# Fitting a nanobody to the basic surface of ribosomal protein bS16c

A surface crowded with lysine and arginine poses an awkward chemical problem. Acidic groups are attracted to it, but charges are well solvated, and pairing them may barely repay the cost of removing their water. A binder has to balance that attraction against shape, hydrogen bonding and the burial of nonpolar groups. The target here was such a protein, the eukaryotic small ribosomal subunit protein bS16c.

Target sequence: MLKLRLKRCGRKKQPFYKIVVMNANSRRDGFAIEELGFYNPLNKTFKINKGRTIYRLKQGVQPTATLIDLLKKVNILTTPNIK

The binder was a 126-residue nanobody with a long run of aspartates in CDR3, the third of its binding loops.

Starting sequence: QVQLVESGGGLVQAGDSLRLSCAASGRIAKYYEDGWFRQALGKEREFVAVIDSSGSDTYYTDSVKGRFTISRDNAKNTVYLQMNSLKPEDTAVYYCARKLDDDDDDDDDDDANTYWGQGTQVTVSS

The predicted pose of the binder on its target:
Amino acid sequence: MLKLRLKRCGRKKQPFYKIVVMNANSRRDGFAIEELGFYNPLNKTFKINKGRTIYRLKQGVQPTATLIDLLKKVNILTTPNIK
Amino acid sequence: QVQLVESGGGLVQAGDSLRLSCAASGRIAKYYEDGWFRQALGKEREFVAVIDSSGSDTYYTDSVKGRFTISRDNAKNTVYLQMNSLKPEDTAVYYCARKLDDDDDDDDDDDANTYWGQGTQVTVSS
């Protein structure tokens, strides 16, 4: 079973996150199966391959709660009610 | 330190099989994963397959499912990639990699615990 996660990386206490698809059974430091983008929380830059992300979501890949919020901001996930 | 040495690459025809080997030596960790990646000319390196240290949990990228098998022989500290029904699009340099689980450090660099081999060329002609 695959999950869509933020994977912490970076150097010298400057955290940087990769947006990755991973095997759900992998440990946190395991290999990414696909890298879909990145998120830098310090300067709030965010980039994601929308087409590949939508494809993975259609395959049933489950995003973490933090990623659900990010995916809604970029309109990959839609709000079913008011917005 | 971990050293990884790939072997088994070569030039083959479409439909042929090859078996890649990755001999590991050096530091032993309690938890680790091994994987195969490939990089075609002019493309970024991409994931092919992963296996856990016990050999029981594997995963494959979609384009190789049913054709490639990752396996390991822990007595020889060696990881294999059996590649069947090869296609021209499988042409690439294949790298094995080991990622150690370093459970107690402040280093957030994901690449710091990853070791790579030098790569072996696989070329599949049509």

Residues are numbered sequentially along each chain, without an antibody numbering scheme. All structures and binding effects described here were computed, and experiments might show something different. Each candidate was compared with the parent sequence, meaning the best design up to that point. The first parent was the starting nanobody, which the model could not place on the target with confidence.

## 1. Candidate at positions 57 and 97

Changing D to Y at position 57 in CDR2 and A to V at position 97 at the base of CDR3 was predicted to impair binding. Both substitutions added bulk and nonpolar surface, and the first removed a negative charge. Neither parent nor candidate had a reliable binding mode, so no contacts could explain the result. The starting sequence remained the parent.

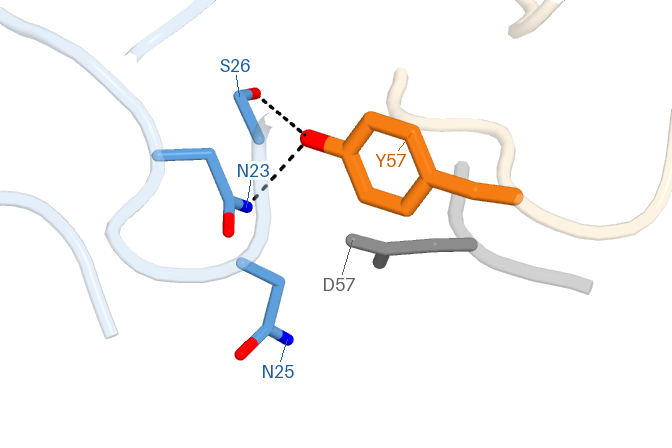
D to Y at position 57 near target N23, N25 and S26, with the old side chain in gray, the new one in orange and target residues in blue. Dashes in these pictures mark polar contacts in a single prediction; the text counts only contacts that most of the models share.

## 2. Candidate at positions 57 and 103

With D to E at position 57 and D to R at position 103 in CDR3, the nanobody became a better predicted binder. It now had a defined placement, in which E57 formed a hydrogen bond with the backbone of target M1, while R103 only grazed target R27 and R28.

Glutamate keeps the charge of aspartate but is one methylene longer, which may have brought the target within reach. This comparison alone could not separate the two substitutions, and both passed into the new parent sequence.

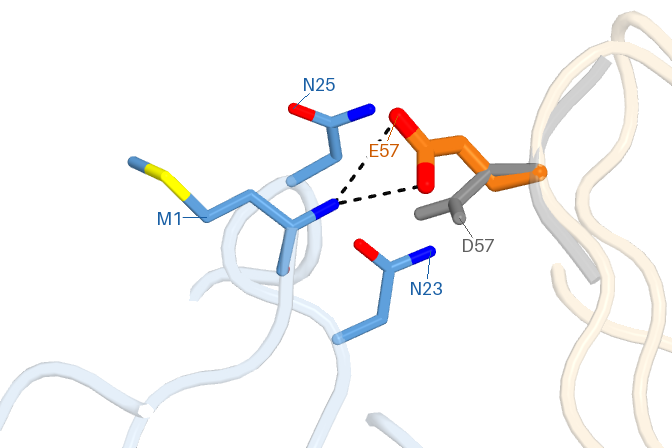
D to E at position 57 with target M1, N23 and N25, the old binder superimposed on the new pose.

## 3. Candidate at positions 52 and 105

The pairing of D to I at position 52 in CDR2 with D to W at position 105 in CDR3 was expected to reduce affinity sharply. In the parent, D52 had lightly brushed target N23 and N25, and D105 had done the same with target R28. The candidate could no longer be placed reliably.

Trading two acids for hydrophobic groups beside polar and basic residues may have cost both electrostatic attraction and room, although either substitution could have been responsible. Neither was kept.

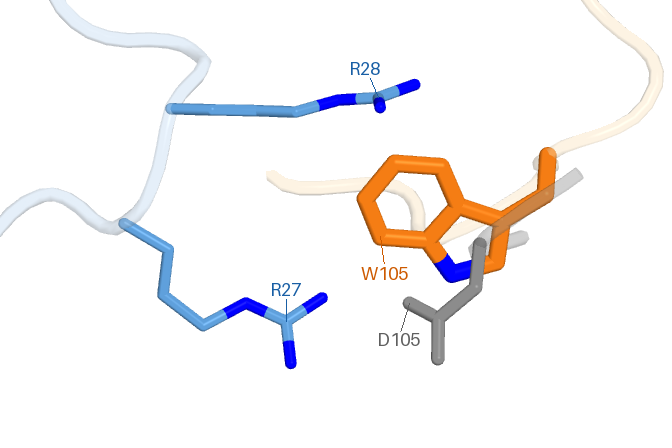
D to W at position 105 beside target R27 and R28, the variant superimposed on the earlier design's pose.

## 4. Candidate at position 114

Substituting T to N at position 114, late in CDR3, made the nanobody less likely to bind, by the model. T114 had rested against target F31, whereas N114 hardly reached it. Threonine's methyl group probably suited that aromatic ring better than a polar amide did.

Farther away, binder E57 lost its hydrogen bond to target M1, and binder Y59 stopped packing on that residue. An unfavorable approach of binder K65 to target R56 also disappeared, evidently without compensating. The parent retained T114.

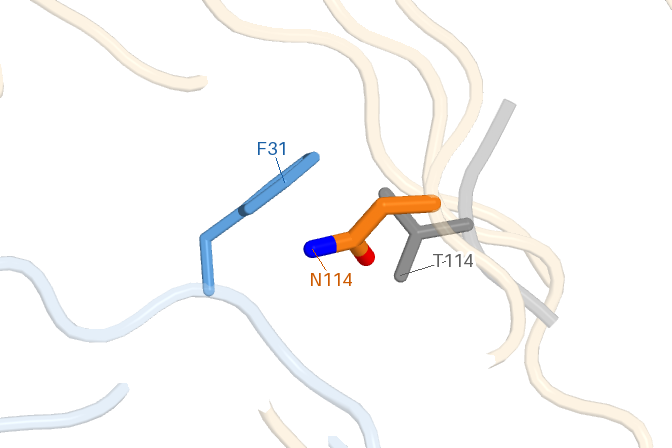
T to N at position 114 next to target F31.

## 5. Candidate at position 31

Y to L at position 31 in CDR1 gave a poorer predicted binder. The tyrosine had formed a hydrogen bond with target N23 and lain against target N25 and S26. With leucine, the model found no dependable arrangement for the complex. Leucine has neither a hydroxyl nor a broad, flat ring, and either loss might have mattered against this polar stretch. Y31 stayed.

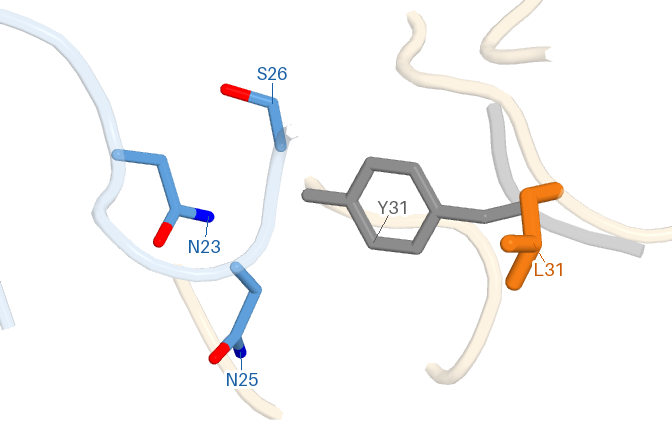
Y to L at position 31 near target N23, N25 and S26, the variant overlaid on the earlier design's pose.

## 6. Candidate at positions 101 and 103

Introducing D to A at position 101 and R to D at position 103, both in CDR3, left predicted affinity essentially unchanged. D101 had packed against target R27, while A101 only skimmed target D29. At position 103, the arginine's faint contact with target R27 and R28 gave way to no consistent contact at all.

Apparently neither original side chain was contributing much, though opposing effects could have cancelled. The parent sequence was unchanged.

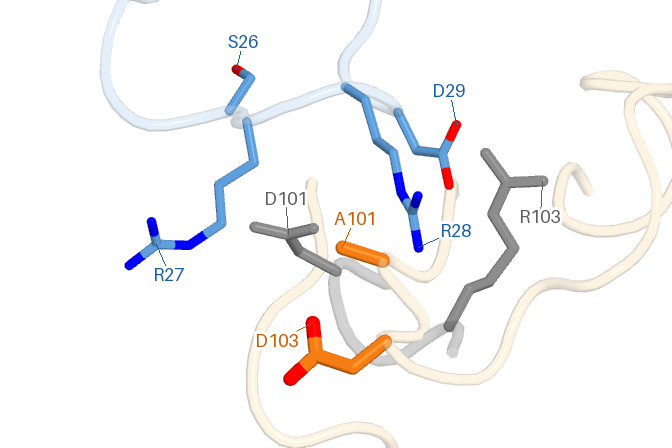
D to A at position 101 and R to D at position 103 alongside target S26, R27, R28 and D29.

## 7. Candidate at positions 59 and 105

Binding was predicted to suffer from Y to N at position 59 in CDR2 combined with D to E at position 105. Y59 had spanned target M1, L2, N23 and I33 and formed a hydrogen bond with the M1 backbone. The smaller N59 still met L2 and I33 and made a hydrogen bond to N23, but it no longer engaged M1. E105, like D105, stayed at the fringe of target R28.

Binder E57 also lost its bond to M1, while binder D62 gained one to target Y55. The contacts pointed toward the missing tyrosine as the cause, without isolating it. Both substitutions were discarded.

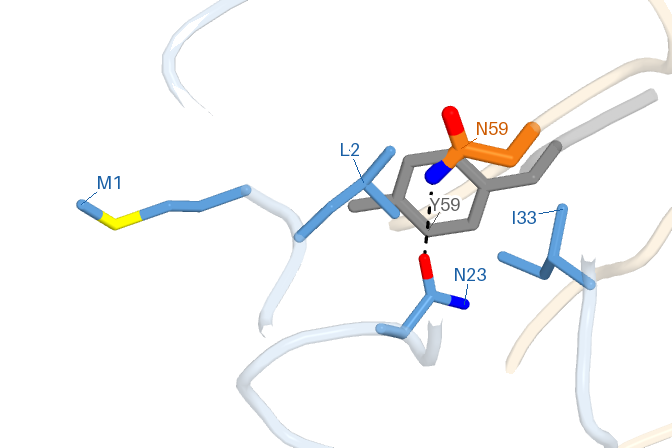
Y to N at position 59 among target M1, L2, N23 and I33.

## 8. Candidate at position 103

R to S at position 103 made no appreciable difference to predicted binding. In place of arginine's glancing contact with target R27 and R28, S103 formed a hydrogen bond to R28 through its own backbone. Such a bond needs no particular side chain, and the large basic group seemed dispensable. With no gain, the parent kept R103.

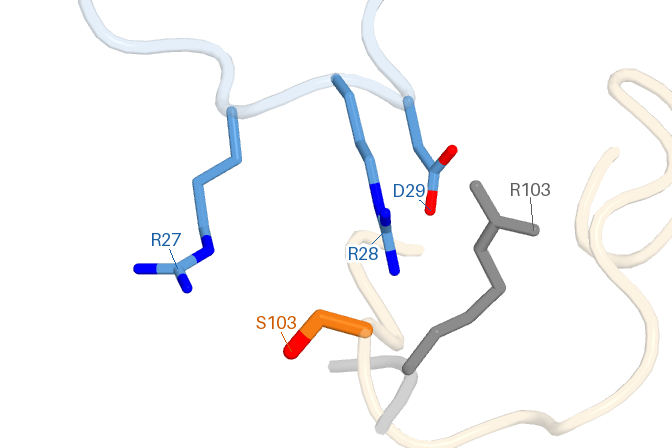
R to S at position 103 near target R27, R28 and D29.

## 9. Candidate at position 103

On its own, R to D at position 103 was about as likely to bind as the parent, by the model. Where R103 had made only marginal contact, D103 formed a salt bridge with target R27. Binder D101 also gained a hydrogen bond to the R27 backbone, and binder D108 a salt bridge with target R28. These pairings brought no net benefit, perhaps because exposed charges on a flexible loop are already well satisfied by water.

This candidate differed from the starting nanobody only by E57, which suggested that D to E at position 57 accounted for the gain in candidate 2. R103 remained in the parent.

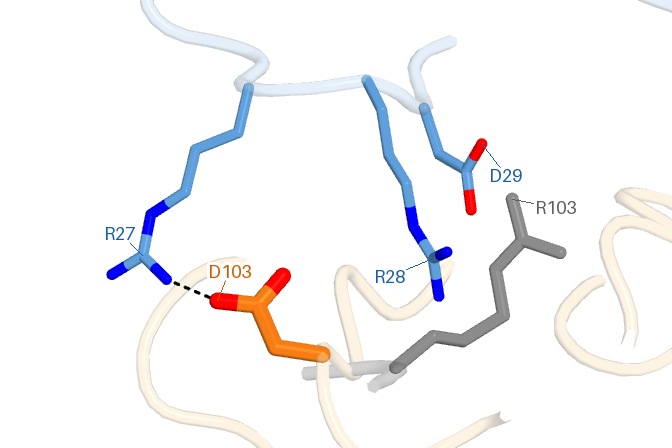
R to D at position 103 with target R27, R28 and D29.

## 10. Candidate at position 59

The single substitution Y to E at position 59 was expected to reduce affinity. E59 preserved packing on target L2 and I33 but gave up the tyrosine's contacts with target M1 and N23. Binder E57 again lost its hydrogen bond to M1, and now lay against target N25.

An extra acid might seem a natural match for a basic protein, but this patch was largely nonpolar. As with asparagine, the likely shortcoming was the absence of a ring broad enough to cover it. Y59 was retained.

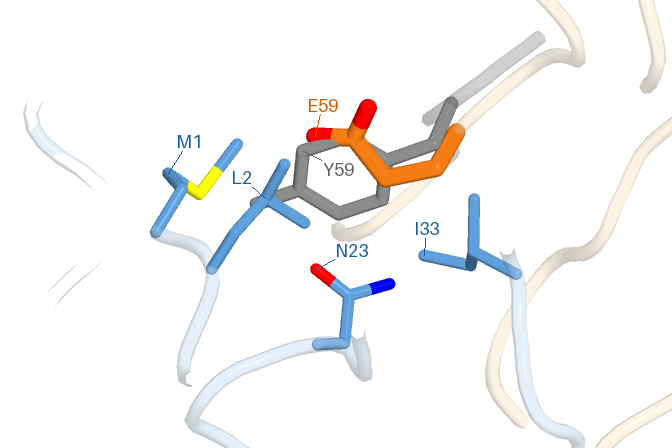
Y to E at position 59 facing target M1, L2, N23 and I33.

## 11. Candidate at position 31

Y to W at position 31 produced a predicted binder on a par with the parent. The tyrosine's hydrogen bond to target N23 and its packing on N25 were lost, and W31 lay across target S26, R27 and G30 instead. Binder R103 gained packing on target D29, and binder D106 packed against target K12 and formed a salt bridge with it.

Since tryptophan was tolerated and leucine was not, a flat aromatic face may have mattered more than the particular hydrogen bond. The parent continued with Y31.

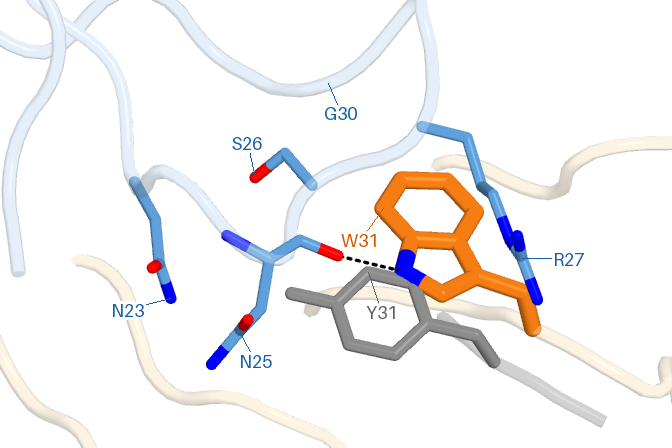
Y to W at position 31 amid target N23, N25, S26, R27 and G30.

## 12. Candidate at positions 28 and 101

Together, I to T at position 28 in CDR1 and D to W at position 101 were expected to enhance affinity. Binder position 28 had no persistent target contact before or after. D101 had packed only on target R27, whereas W101 covered R27, D29 and G30 and formed a hydrogen bond with D29. Nearby, binder K99 gained a hydrogen bond to the D29 backbone, and the backbones of binder R103 and D104 bonded to R27.

An indole ring can lie against an arginine, settle over a glycine and donate a hydrogen bond. That made W101 the more plausible contributor, although an indirect effect of T28 was not excluded. Both entered the parent sequence.

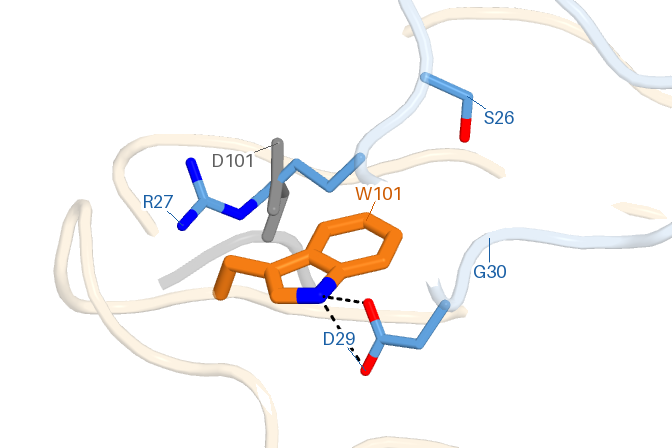
D to W at position 101 with target S26, R27, D29 and G30.

## 13. Candidate at positions 33 and 59

E to D at position 33 in CDR1, together with Y to R at position 59, yielded a much poorer predicted binder. E33 had formed hydrogen bonds with target S26 and the backbone of target F31, while also packing on F31. Y59 had covered the patch formed by target M1, L2, N23 and I33. No credible binding mode survived.

Aspartate may have been too short to reproduce the bonds of E33, and arginine put a charge where other replacements for tyrosine had already fared poorly. Their shares of the loss were unknown, and neither was carried forward.

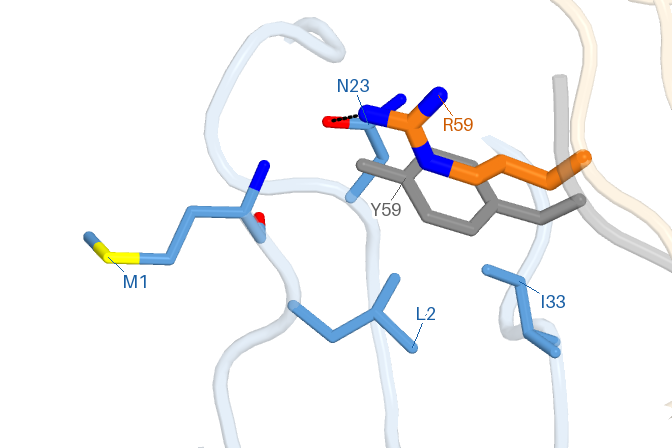
Y to R at position 59 near target M1, L2, N23 and I33.

## 14. Candidate at positions 33 and 104

The model rated the nanobody far less likely to bind after E to N at position 33 and D to W at position 104 in CDR3. The complex again became uncertain, leaving no support for the bonds from E33 to target S26 and F31, or from the D104 backbone to target R27.

Both candidates that shortened E33 had fared very badly, consistent with a need for glutamate's reach. Each carried a second substitution, however, and the bulky W104 could itself have disturbed CDR3. The parent stood.

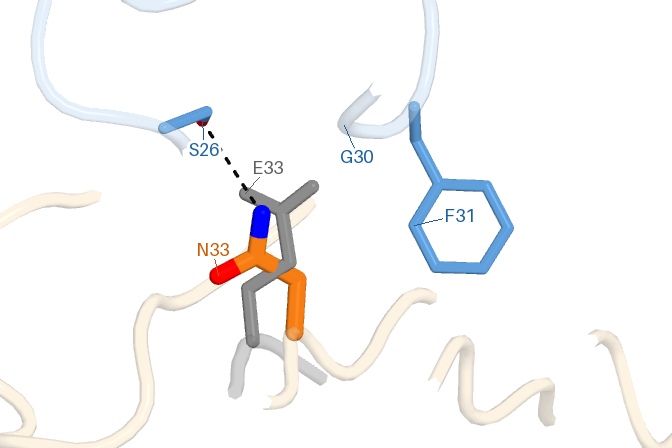
E to N at position 33 beside target S26, G30 and F31.

## 15. Candidate at positions 57 and 101

Restoring two starting residues, E to D at position 57 and W to D at position 101, was predicted to impair binding. In this parent, E57 formed hydrogen bonds with both target N23 and N25. D57 kept the bond to N23 but merely packed on N25. D101 still met target R27, yet lost the tryptophan's coverage of D29 and G30 and brought its negative charge close to D29.

The nanobody also shifted on the target. Binder R103 approached the like-charged target R28, binder V50 left target I33, and Y59 lost its hydrogen bond to M1 and its packing on N23. The result fitted the earlier evidence for E57 and W101 without separating them, and both were kept.

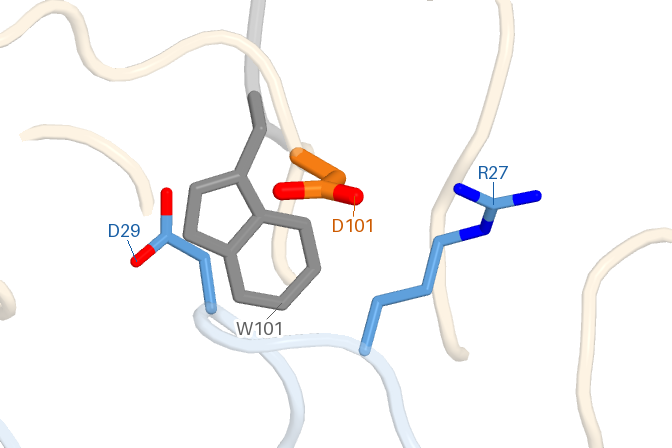
W to D at position 101 with target R27 and D29, the old binder superimposed on the new pose.

## 16. Candidate at position 100

L to D at position 100 in CDR3 was predicted to improve binding. Neither side chain made lasting contact with the target, and the changes occurred around target D29 instead. Binder A112 gained packing and a backbone hydrogen bond there, while binder W101 and N113 lost their hydrogen bonds to it. Binder D111 replaced D110 as the acid unfavorably close to D29.

These exchanges did not clearly explain the gain. The aspartate may have altered the loop's preferred shape or added long-range attraction to the basic target. D100 was adopted.

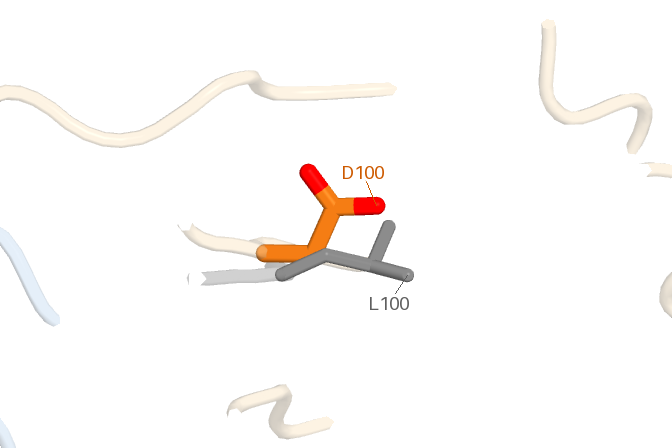
L to D at position 100, with no target residue close enough to be drawn.

## What the predictions favor at this site

Candidate 16 was the best design overall. It carried I to T at position 28, D to E at position 57, L to D at position 100, D to W at position 101 and D to R at position 103. It was a far better predicted binder than the starting nanobody, although its modelled interface was only moderately confident.

Final sequence: QVQLVESGGGLVQAGDSLRLSCAASGRTAKYYEDGWFRQALGKEREFVAVIDSSGSETYYTDSVKGRFTISRDNAKNTVYLQMNSLKPEDTAVYYCARKDWDRDDDDDDDDANTYWGQGTQVTVSS

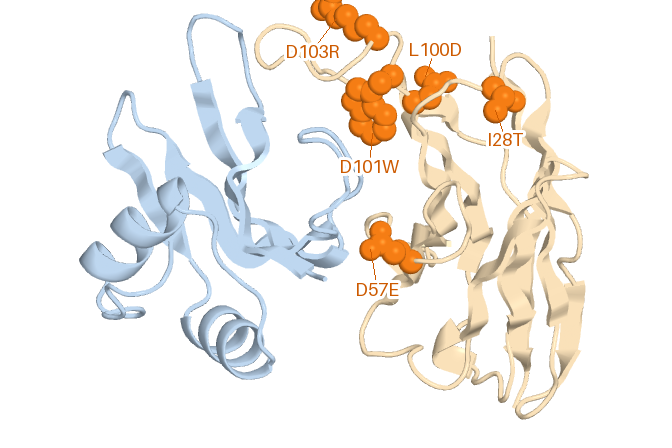
The final complex, with the target in pale blue, the binder in pale orange and side chains that differ from the start as orange spheres.

Despite the target's positive charge, the predictions favored aromatic coverage and well-placed hydrogen bonds. Tyrosine was the preferred residue tested at binder position 59, spanning target M1, L2, N23 and I33. Position 31 accepted tyrosine or tryptophan, and in the final model Y31 lay against target R27. Tryptophan appeared to suit position 101, over target R27, D29 and G30. Target F31 and I33 offered a nonpolar anchor, with binder F37, V50, A97 and K99 on the former and F47 and V50 on the latter. Threonine was preferred to asparagine at position 114, probably for its earlier packing on F31.

Among polar groups, the predictions favored glutamate at position 57, reaching target N23 and N25, and, less conclusively, at position 33, reaching target S26 and the F31 backbone. Aspartate was favored over leucine at position 100 despite making no direct contact. Position 103 tolerated arginine, serine or aspartate, and in the final model it bonded to target R27 through its backbone. Binder D62 supplied a salt bridge to target R52, while like charges remained between binder K65, K99 and D111 and target R56, K7 and D29, respectively. Those three binder positions went untested.

The predictions argued against removing the aromatic rings at positions 31 and 59 and, with the caution due to paired substitutions, against shortening E33 or putting bulky hydrophobic groups at positions 52, 104 and 105. Additional salt bridges from the acidic loop were not enough to raise predicted affinity.